The target is a DUF4440 domain-containing protein from Thiotrichales.

Target sequence: MKLIKVFALFLVLHGSAWAGAHFYLSQNKPEVLVVVDTSYAMKTKFSEVSDWIDDFESGSRYKTVVIGTDKALLGELSKLKAQSVIFRTAFGRMTDASLDRYAKYPAKERILLSDGTVKSKGWKVISF

Starting nanobody sequence (numbered sequentially, without an antibody scheme): EVQLVESGGGLVQAGGSLRLSCVASGITISNNFLAWYRQPPGNERDWVATIHKGFTTYADSVKGRFTVSRDNAKNTLYLQMNSLEPEDTATYYCWDANSDIWGQGTLVTVSS

Predicted complex (target, then binder):
Amino acid sequence: MKLIKVFALFLVLHGSAWAGAHFYLSQNKPEVLVVVDTSYAMKTKFSEVSDWIDDFESGSRYKTVVIGTDKALLGELSKLKAQSVIFRTAFGRMTDASLDRYAKYPAKERILLSDGTVKSKGWKVISF
Amino acid sequence: EVQLVESGGGLVQAGGSLRLSCVASGITISNNFLAWYRQPPGNERDWVATIHKGFTTYADSVKGRFTVSRDNAKNTLYLQMNSLEPEDTATYYCWDANSDIWGQGTLVTVSS
Repeated sequence: MKLIKVFALFLVLHGSAWAGAHFYLSQNKPEVLVVVDTSYAMKTKFSEVSDWIDDFESGSRYKTVVIGTDKALLGELSKLKAQSVIFRTAFGRMTDASLDRYAKYPAKERILLSDGTVKSKGWKVISF
Repeated sequence: EVQLVESGGGLVQAGGSLRLSCVASGITISNNFLAWYRQPPGNERDWVATIHKGFTTYADSVKGRFTVSRDNAKNTLYLQMNSLEPEDTATYYCWDANSDIWGQGTLVTVSS
């Protein structure tokens, strides 16, 4: 067997392994819950929050990003028609009770995008 | 085509119970974020409850009185409403977050 044939087999095996790993990880993505504070205090920060979400999604190749707010659980970010859906309702009110409604949501990671006035155990707070 | 059709609304006395249904077509409800909203007369549409897989969550005003559930075999979302109050009077809508599709609504009137 020529060295070229051994090298070609090596490439096929490694390519197939990468394709299989990609397919498996794409089918079994852990969920990251991102909760957005939609209160009036956040009004001037809306574009910064949107930019953060875009950056986070681009770096979350093998994770499903789920969006909630102080008012509602909205769904998978990749399946929303637009990020403006997050802010289309009347202004909300972020409290500890708002976060408590998500306490049993089965997420690998929990992120709160807010102004830093609410802190809760188990939440990574990103302040704007 | 995704279509949501609500039913089960009507007139009920305060303290009574009512069960709303939302029949979905074009989606499999077990994989989607589905929600109930309501619009009281002369007011904006307010969130009521959301279900996704085994997770449910409720607005504070209905927590403990309302229960959202689904029947995957019938592709149907339910809202069980107990201990109804006149403030619960509204048109109730089913919403699929994935497609941003709303049903046409079903009117619930709670009399004193």

All structures and binding effects described here are inferred by computation; none has been measured.

Design 1. In the binder, Phe55 of CDR2 rests against target Leu73, Lys104 and Tyr105, and Trp95 of CDR3 against target Leu74. Does Phe55Leu/Trp95His make this nanobody a better predicted binder?

Result: No, a worse one, and the model cannot place it reliably on the target. Both substitutions shrink an aromatic side chain, so lost packing is plausible, though their effects cannot be separated.

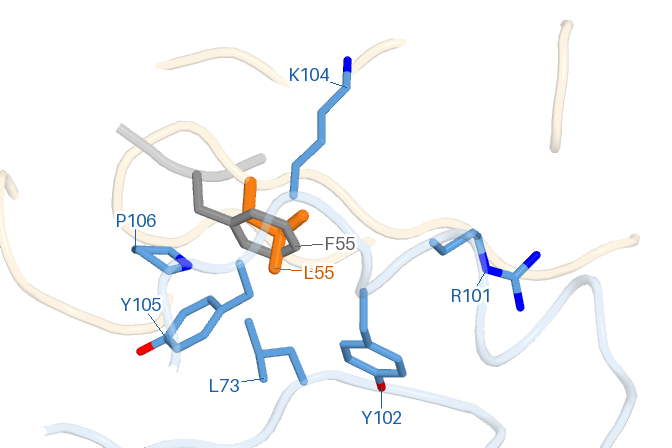
Phe55Leu near target Leu73, Lys104 and Tyr105, with the old side chain gray, the new one orange and target residues blue. The close-ups each come from a single predicted structure, whose polar contacts are dashed; only those that persist from model to model count as bonds in the text.

Design 2. For predicted binding, is Leu34Asn/Phe55Arg/Asn98Asp/Ser99Asn an upgrade or a downgrade? Besides Phe55, only Asn98 in CDR3 has a steady partner, target Lys79. Leu34 in CDR1 and Ser99 in CDR3 have none.

Result: A predicted downgrade, with no dependable binding geometry. Arg55 may be repelled by target Lys104, or a polar residue at 34 may unsettle the nanobody's core.

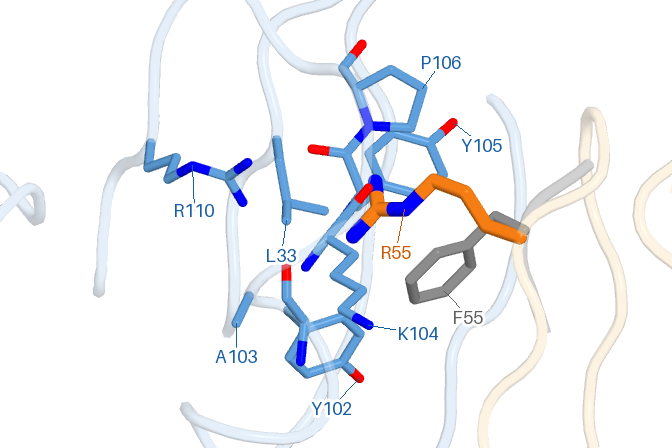
Phe55Arg overlaid on the earlier pose, near target Lys104, Tyr105 and Pro106.

Design 3. The binder's Phe33, in CDR1, lies across target Val66, Leu73, Gly75, Glu76 and Tyr105. Would Phe33Leu change predicted binding relative to the parent sequence?

Result: Yes, it is predicted to bind more weakly, and its placement becomes uncertain. Leucine is still hydrophobic, so this lone substitution suggests that the ring's size and flat shape matter for spanning the patch.

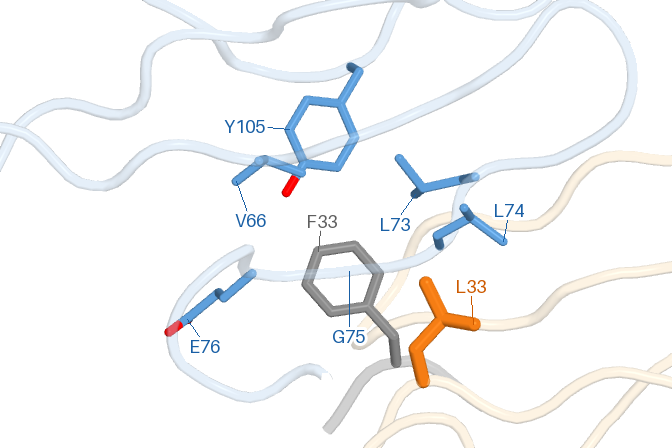
Phe33Leu with target Val66, Leu73, Gly75, Glu76 and Tyr105.

Design 4. Can I order Phe55Tyr/Asn98Gln without expecting to lose binding? It adds a hydroxyl to the ring beside target Leu73, Lys104 and Tyr105, and lengthens the amide that meets target Lys79.

Result: No, binding is predicted to drop. Both substitutions are conservative, and with no trustworthy model of the complex, the contacts offer no explanation.

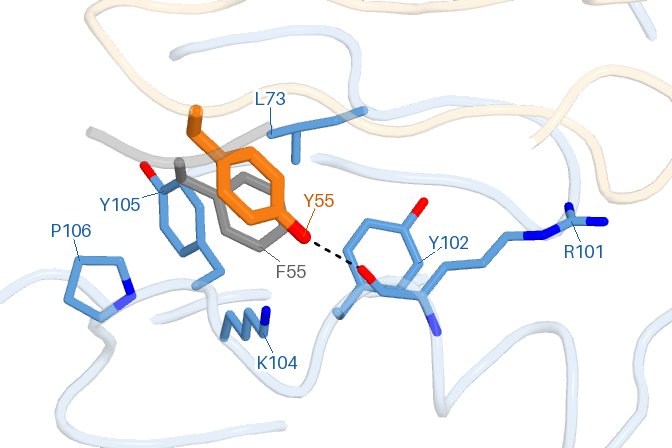
Phe55Tyr with target Leu73, Lys104 and Tyr105.

Design 5. Does Phe33Leu/Phe55Met/Ala97Tyr/Ser99Lys cost anything in predicted binding? Both binder phenylalanines contact target Leu73 and Tyr105. Ala97 in CDR3 only grazes target Leu74 and Lys79, and Ser99 has no regular partner.

Result: Yes, predicted binding falls, and no clear arrangement emerges. Phe33Leu is unfavorable by itself and may account for this, although a bulky Tyr97 could also crowd the target.

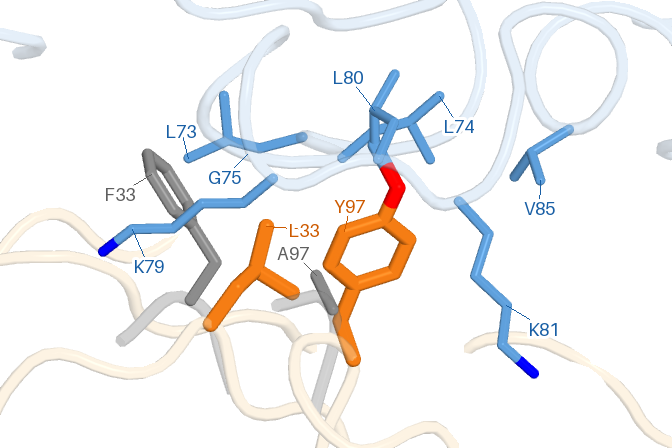
Phe33Leu and Ala97Tyr near target Leu73, Leu74, Gly75 and Lys79.

Design 6. What is Thr50Asn/Phe55Leu/Tyr58Phe/Asn98Arg expected to do to the interaction? In the binder's CDR2, Thr50 and Phe55 share target Leu73, while Tyr58 brushes target Arg101. Asn98 sits against target Lys79.

Result: It loosens the predicted interaction and leaves the docking uncertain. Arg98 would bring a positive charge to target Lys79, and packing around Leu73 may suffer too, but neither cause is isolated.

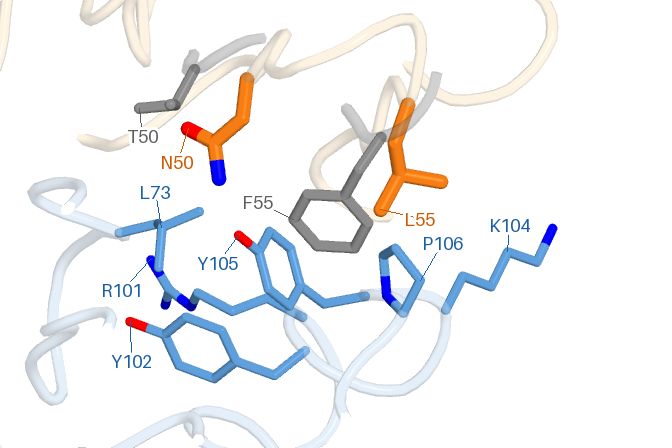
Phe55Leu and Thr50Asn near target Leu73, Arg101 and Tyr105.

Design 7. Does Phe55Trp/Trp95Glu/Ser99Tyr/Asp100Gln make a better predicted binder? Along with Phe55 and the unengaged Ser99, it replaces two CDR3 contacts: Trp95 on target Leu74 and Asp100 on target Lys81.

Result: No, a worse one, lacking a credible bound model. Glutamate is a poor chemical match for target Leu74, and Gln100 removes a negative charge near target Lys81. Either could contribute.

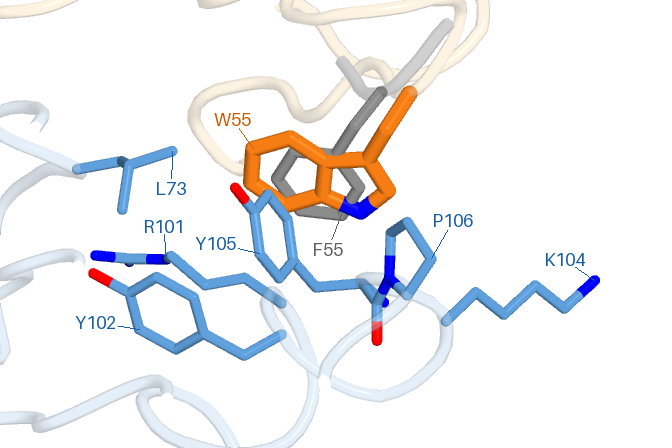
Phe55Trp with target Leu73, Lys104, Tyr105 and Pro106.

Design 8. Is Phe33Ile/Phe55His/Thr57Pro/Asn98Tyr a predicted upgrade or downgrade? The binder's Thr57, in CDR2, hydrogen-bonds to the backbone of target Arg101. Phe33 and Phe55 both touch target Leu73 and Tyr105, and Asn98 touches target Lys79.

Result: A predicted downgrade, with the nanobody's position unresolved. Losing the ring at 33 echoes design 3, and proline, which cannot donate a hydrogen bond, may also distort CDR2.

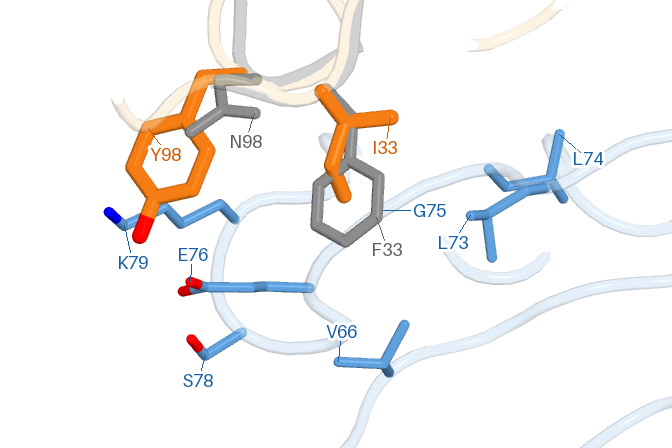
Phe33Ile and Asn98Tyr overlaid on the earlier pose, near target Val66, Leu73 and Lys79.

Design 9. The binder's Lys53, in CDR2, forms a salt bridge with target Glu31, and Asn98 leans on target Lys79. Would Lys53Arg/Asn98Asp be expected to bind any differently from the parent sequence?

Result: Yes, more strongly in the prediction, and it becomes the parent sequence. Arg53 keeps the bridge to target Glu31, while Asp98 adds one to target Lys79. That new charge pair is the likeliest reason, though Arg53 may help. Asp98 also appears in design 2, where its companions may mask any benefit.

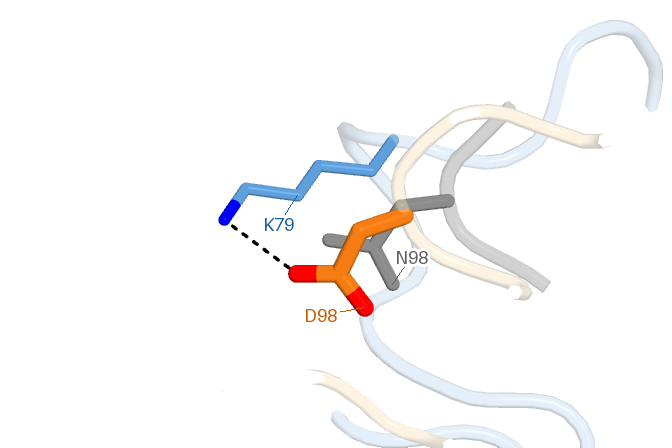
Asn98Asp beside target Lys79.

Design 10. Can I order Ala97Asp without expecting to lose binding? The binder's Ala97 makes only glancing contact with target Leu74 and Lys79.

Result: No, predicted binding drops sharply, and no reliable complex is found. A nearby lysine is evidently not enough to make an acid welcome. The carboxylate may be pressed against the target's backbone carbonyls around Leu74, or repelled by target Glu76.

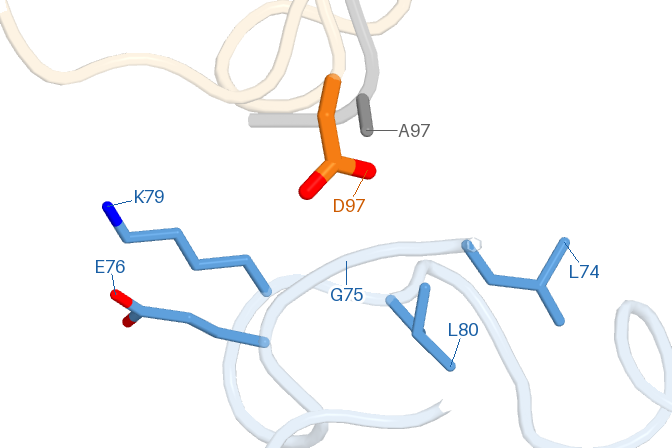
Ala97Asp with target Leu74, Gly75, Glu76 and Lys79.

Design 11. Does Ser30Ala/Arg53Lys/Phe55Arg/Thr57Gly cost any predicted binding? Ser30 in CDR1 has no steady contact. Arg53 pairs with target Glu31, Phe55 touches target Leu73, Lys104 and Tyr105, and Thr57 bonds to the backbone of target Arg101.

Result: Yes, the predicted loss is large, and the binding mode is undefined. Arg55 again faces a positive neighborhood, and Gly57 leaves no side chain to engage the target. Both are plausible causes.

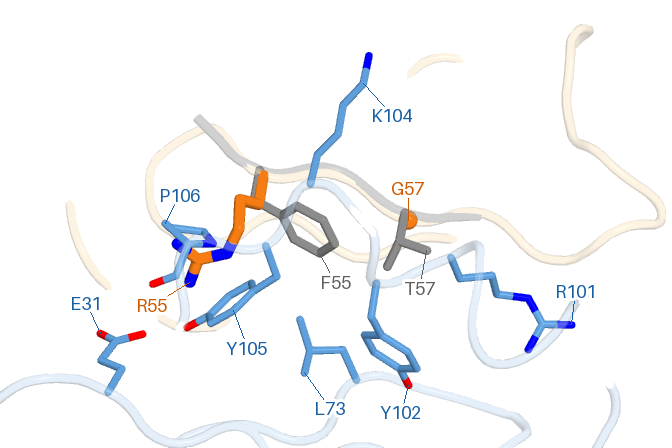
Phe55Arg and Thr57Gly overlaid on the earlier pose, near target Leu73, Arg101, Lys104 and Tyr105.

Design 12. What is Asn32His/Arg53Lys/Phe55Arg/Thr57Asp expected to do to the interaction? It alters the same three CDR2 contacts, with target Glu31, the Tyr105 patch and the Arg101 backbone, plus Asn32, a CDR1 residue without a steady partner.

Result: It greatly loosens the predicted interaction, again without a settled geometry. Arg55 recurs but never appears alone, so it remains only a suspect. Asp57 may also be costly to bury near target Leu73.

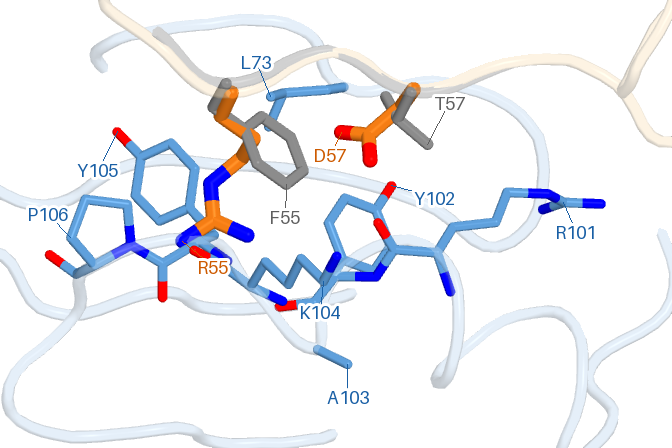
Phe55Arg and Thr57Asp overlaid on the earlier pose, near target Leu73, Arg101 and Tyr105.

Design 13. Does Ala97Tyr/Ser99Gln make a better predicted binder? In the parent sequence, Ala97 skims target Leu74 and Lys79, and Ser99 holds no lasting contact.

Result: No, a much worse one, which the model cannot dock convincingly. Tyr97 is the likelier cause, since a light contact need not mean there is room for a ring, but Gln99 is not ruled out.

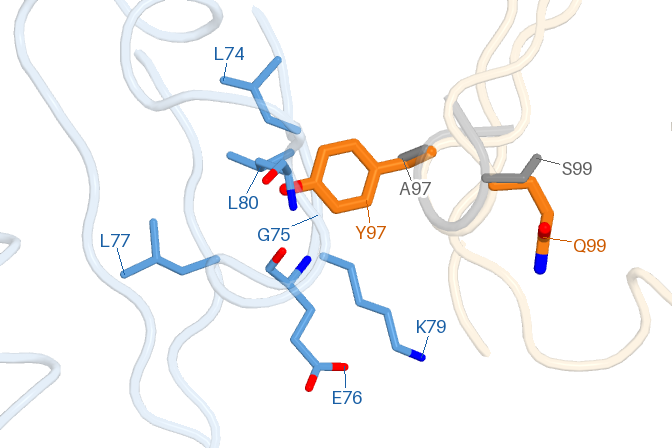
Ala97Tyr and Ser99Gln overlaid on the earlier pose, near target Leu74, Gly75, Glu76 and Lys79.

Design 14. For predicted binding, is Ala97Ser an upgrade or a downgrade? It adds a hydroxyl to the binder's methyl group lying just within reach of target Leu74 and Lys79.

Result: A large predicted upgrade, carried forward as the parent sequence. Ser97 hydrogen-bonds to the backbone of target Leu74. Elsewhere, Trp95 gains packing against target Leu74 and Val85, and Asp100 gains a salt bridge to target Arg88. Serine seems small enough to fit while supplying a bond that seats the whole of CDR3.

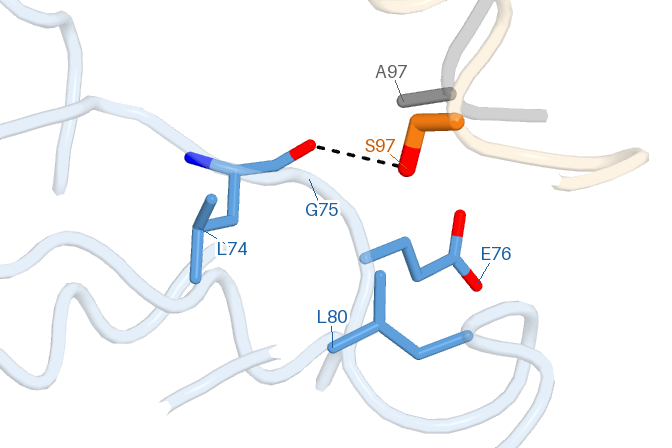
Ala97Ser with target Leu74, Gly75, Glu76 and Leu80.

Design 15. The binder's Ser97 now bonds to the backbone of target Leu74. Would Ser97Gln be expected to bind any differently from the parent sequence?

Result: Yes, far more weakly in the prediction. Gln97 reaches target Gly75, Glu76 and Lys79 and bonds to the Glu76 backbone instead, while Asp100 gains a salt bridge to target Lys81. However, Trp95 loses target Leu74 and Val85, and Thr50 loses a hydrogen bond to the backbone of target Leu73. The longer side chain probably props the binder away from contacts worth more than the new ones.

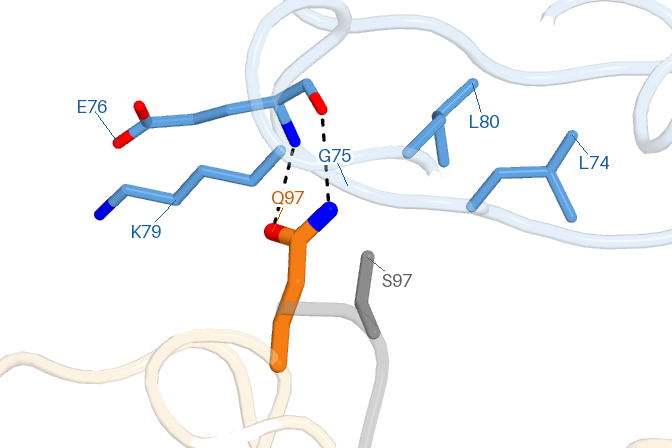
Ser97Gln with target Leu74, Gly75, Glu76 and Lys79.

Design 16. Can I order Ser30Lys/Asn32Arg/Phe55Glu/Thr57Val without expecting to lose binding? Ser30 and Asn32 lack steady contacts. Phe55 rests on target Leu73, Lys104 and Tyr105, and Thr57 touches target Leu73 and bonds to the Arg101 backbone.

Result: Yes, binding is predicted to improve, and this becomes the parent sequence. Val57 gives up the hydrogen bond but nestles among target Leu73, Arg101, Tyr102 and Tyr105. Glu55 contacts target Tyr105 and Pro106, while Lys30 and Arg32 remain unengaged. The binder's His52 trades packing on target Tyr105 for a hydrogen bond to it, and Phe33 gains contact with target Glu76.

Valine may suit this largely hydrophobic niche, and glutamate the nearby positive charge, although Glu55 forms no salt bridge. No single substitution can take the credit, but a ring at 55 is evidently dispensable in this setting.

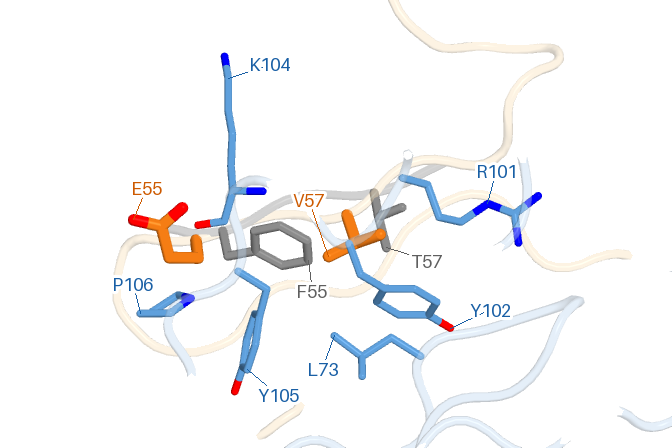
Phe55Glu and Thr57Val with target Leu73, Arg101, Tyr102, Tyr105 and Pro106.

Design 17. Does Ser97Ala cost any predicted binding in this parent sequence? It removes the hydroxyl from the binder residue that bonds to the backbone of target Leu74.

Result: Yes, a great deal of predicted binding is lost, along with any well-defined placement. This mirrors design 14 and suggests that the revised CDR2 cannot compensate for the missing hydrogen bond.

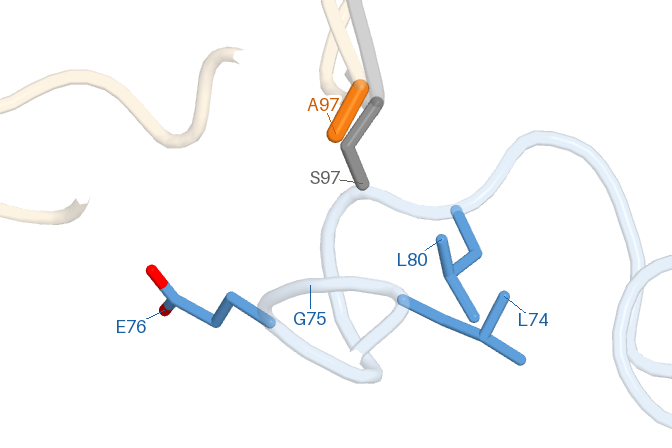
Ser97Ala with target Leu74, Gly75, Glu76 and Leu80.

Design 18. What is Trp95Leu/Ser97Gly expected to do to the interaction? The binder's Trp95 covers target Leu74 and Val85, and Ser97 bonds to the Leu74 backbone.

Result: It loosens the predicted interaction severely, leaving no convincing complex. Losing the hydroxyl at 97 could suffice, judging by design 17, so the separate cost of shrinking Trp95 is unknown.

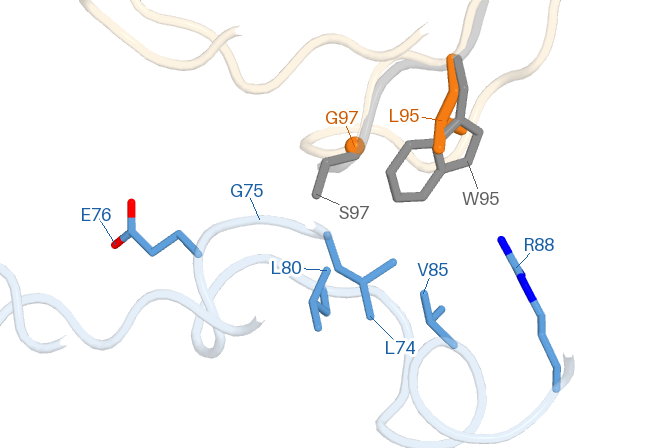
Ser97Gly and Trp95Leu overlaid on the earlier pose, near target Leu74, Val85 and Arg88.

The best overall is design 16, which carries Ser30Lys/Asn32Arg/Lys53Arg/Phe55Glu/Thr57Val/Ala97Ser/Asn98Asp. It is predicted to bind far better than the starting nanobody, and its interface is modelled with confidence.

Final sequence: EVQLVESGGGLVQAGGSLRLSCVASGITIKNRFLAWYRQPPGNERDWVATIHRGETVYADSVKGRFTVSRDNAKNTLYLQMNSLEPEDTATYYCWDSDSDIWGQGTLVTVSS

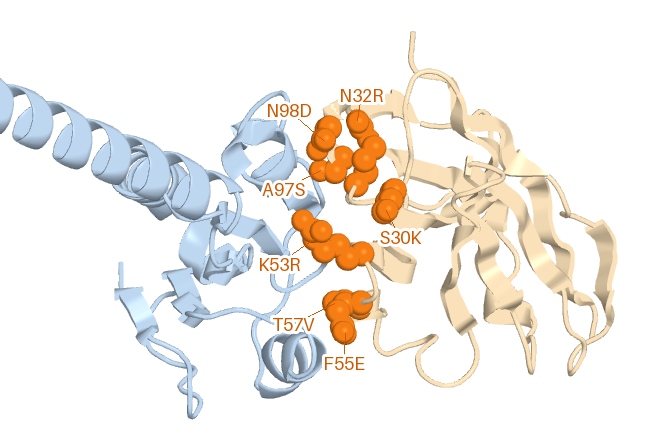
The whole final complex, with the target pale blue, the binder pale orange and side chains that differ from the start as orange spheres.

The predictions favor a binder that grips the target's stretch from Leu73 to Glu76 through both packing and backbone hydrogen bonds. The clearest preferences are serine at binder position 97, bonded to the Leu74 backbone, and phenylalanine at 33, spanning target Val66, Leu73, Gly75, Glu76 and Tyr105. Thr50 adds a bond to the backbone of target Leu73, Trp95 covers target Leu74 and Val85, and framework Trp47 meets target Lys71, Ala72 and Arg101. Around target Tyr105, the favored combination is a hydrogen-bonding His52, an acidic Glu55 and a compact, hydrophobic Val57, though none is tested alone.

Acidic binder residues suit the target's basic side chains: Asp60 pairs with Arg101, Asp100 pairs with Arg88 and touches Lys81, and Asp98 rests on Lys79. The salt bridges from positions 53 and 98 in design 9 are not evident in the final model, so they are less certain anchors.

The predictions argue against shrinking Phe33 and against making position 97 larger, charged or free of its hydroxyl. More tentatively, since these appear only in combinations, they disfavor replacing Trp95 or putting arginine at 55 or 98, next to the target's lysines.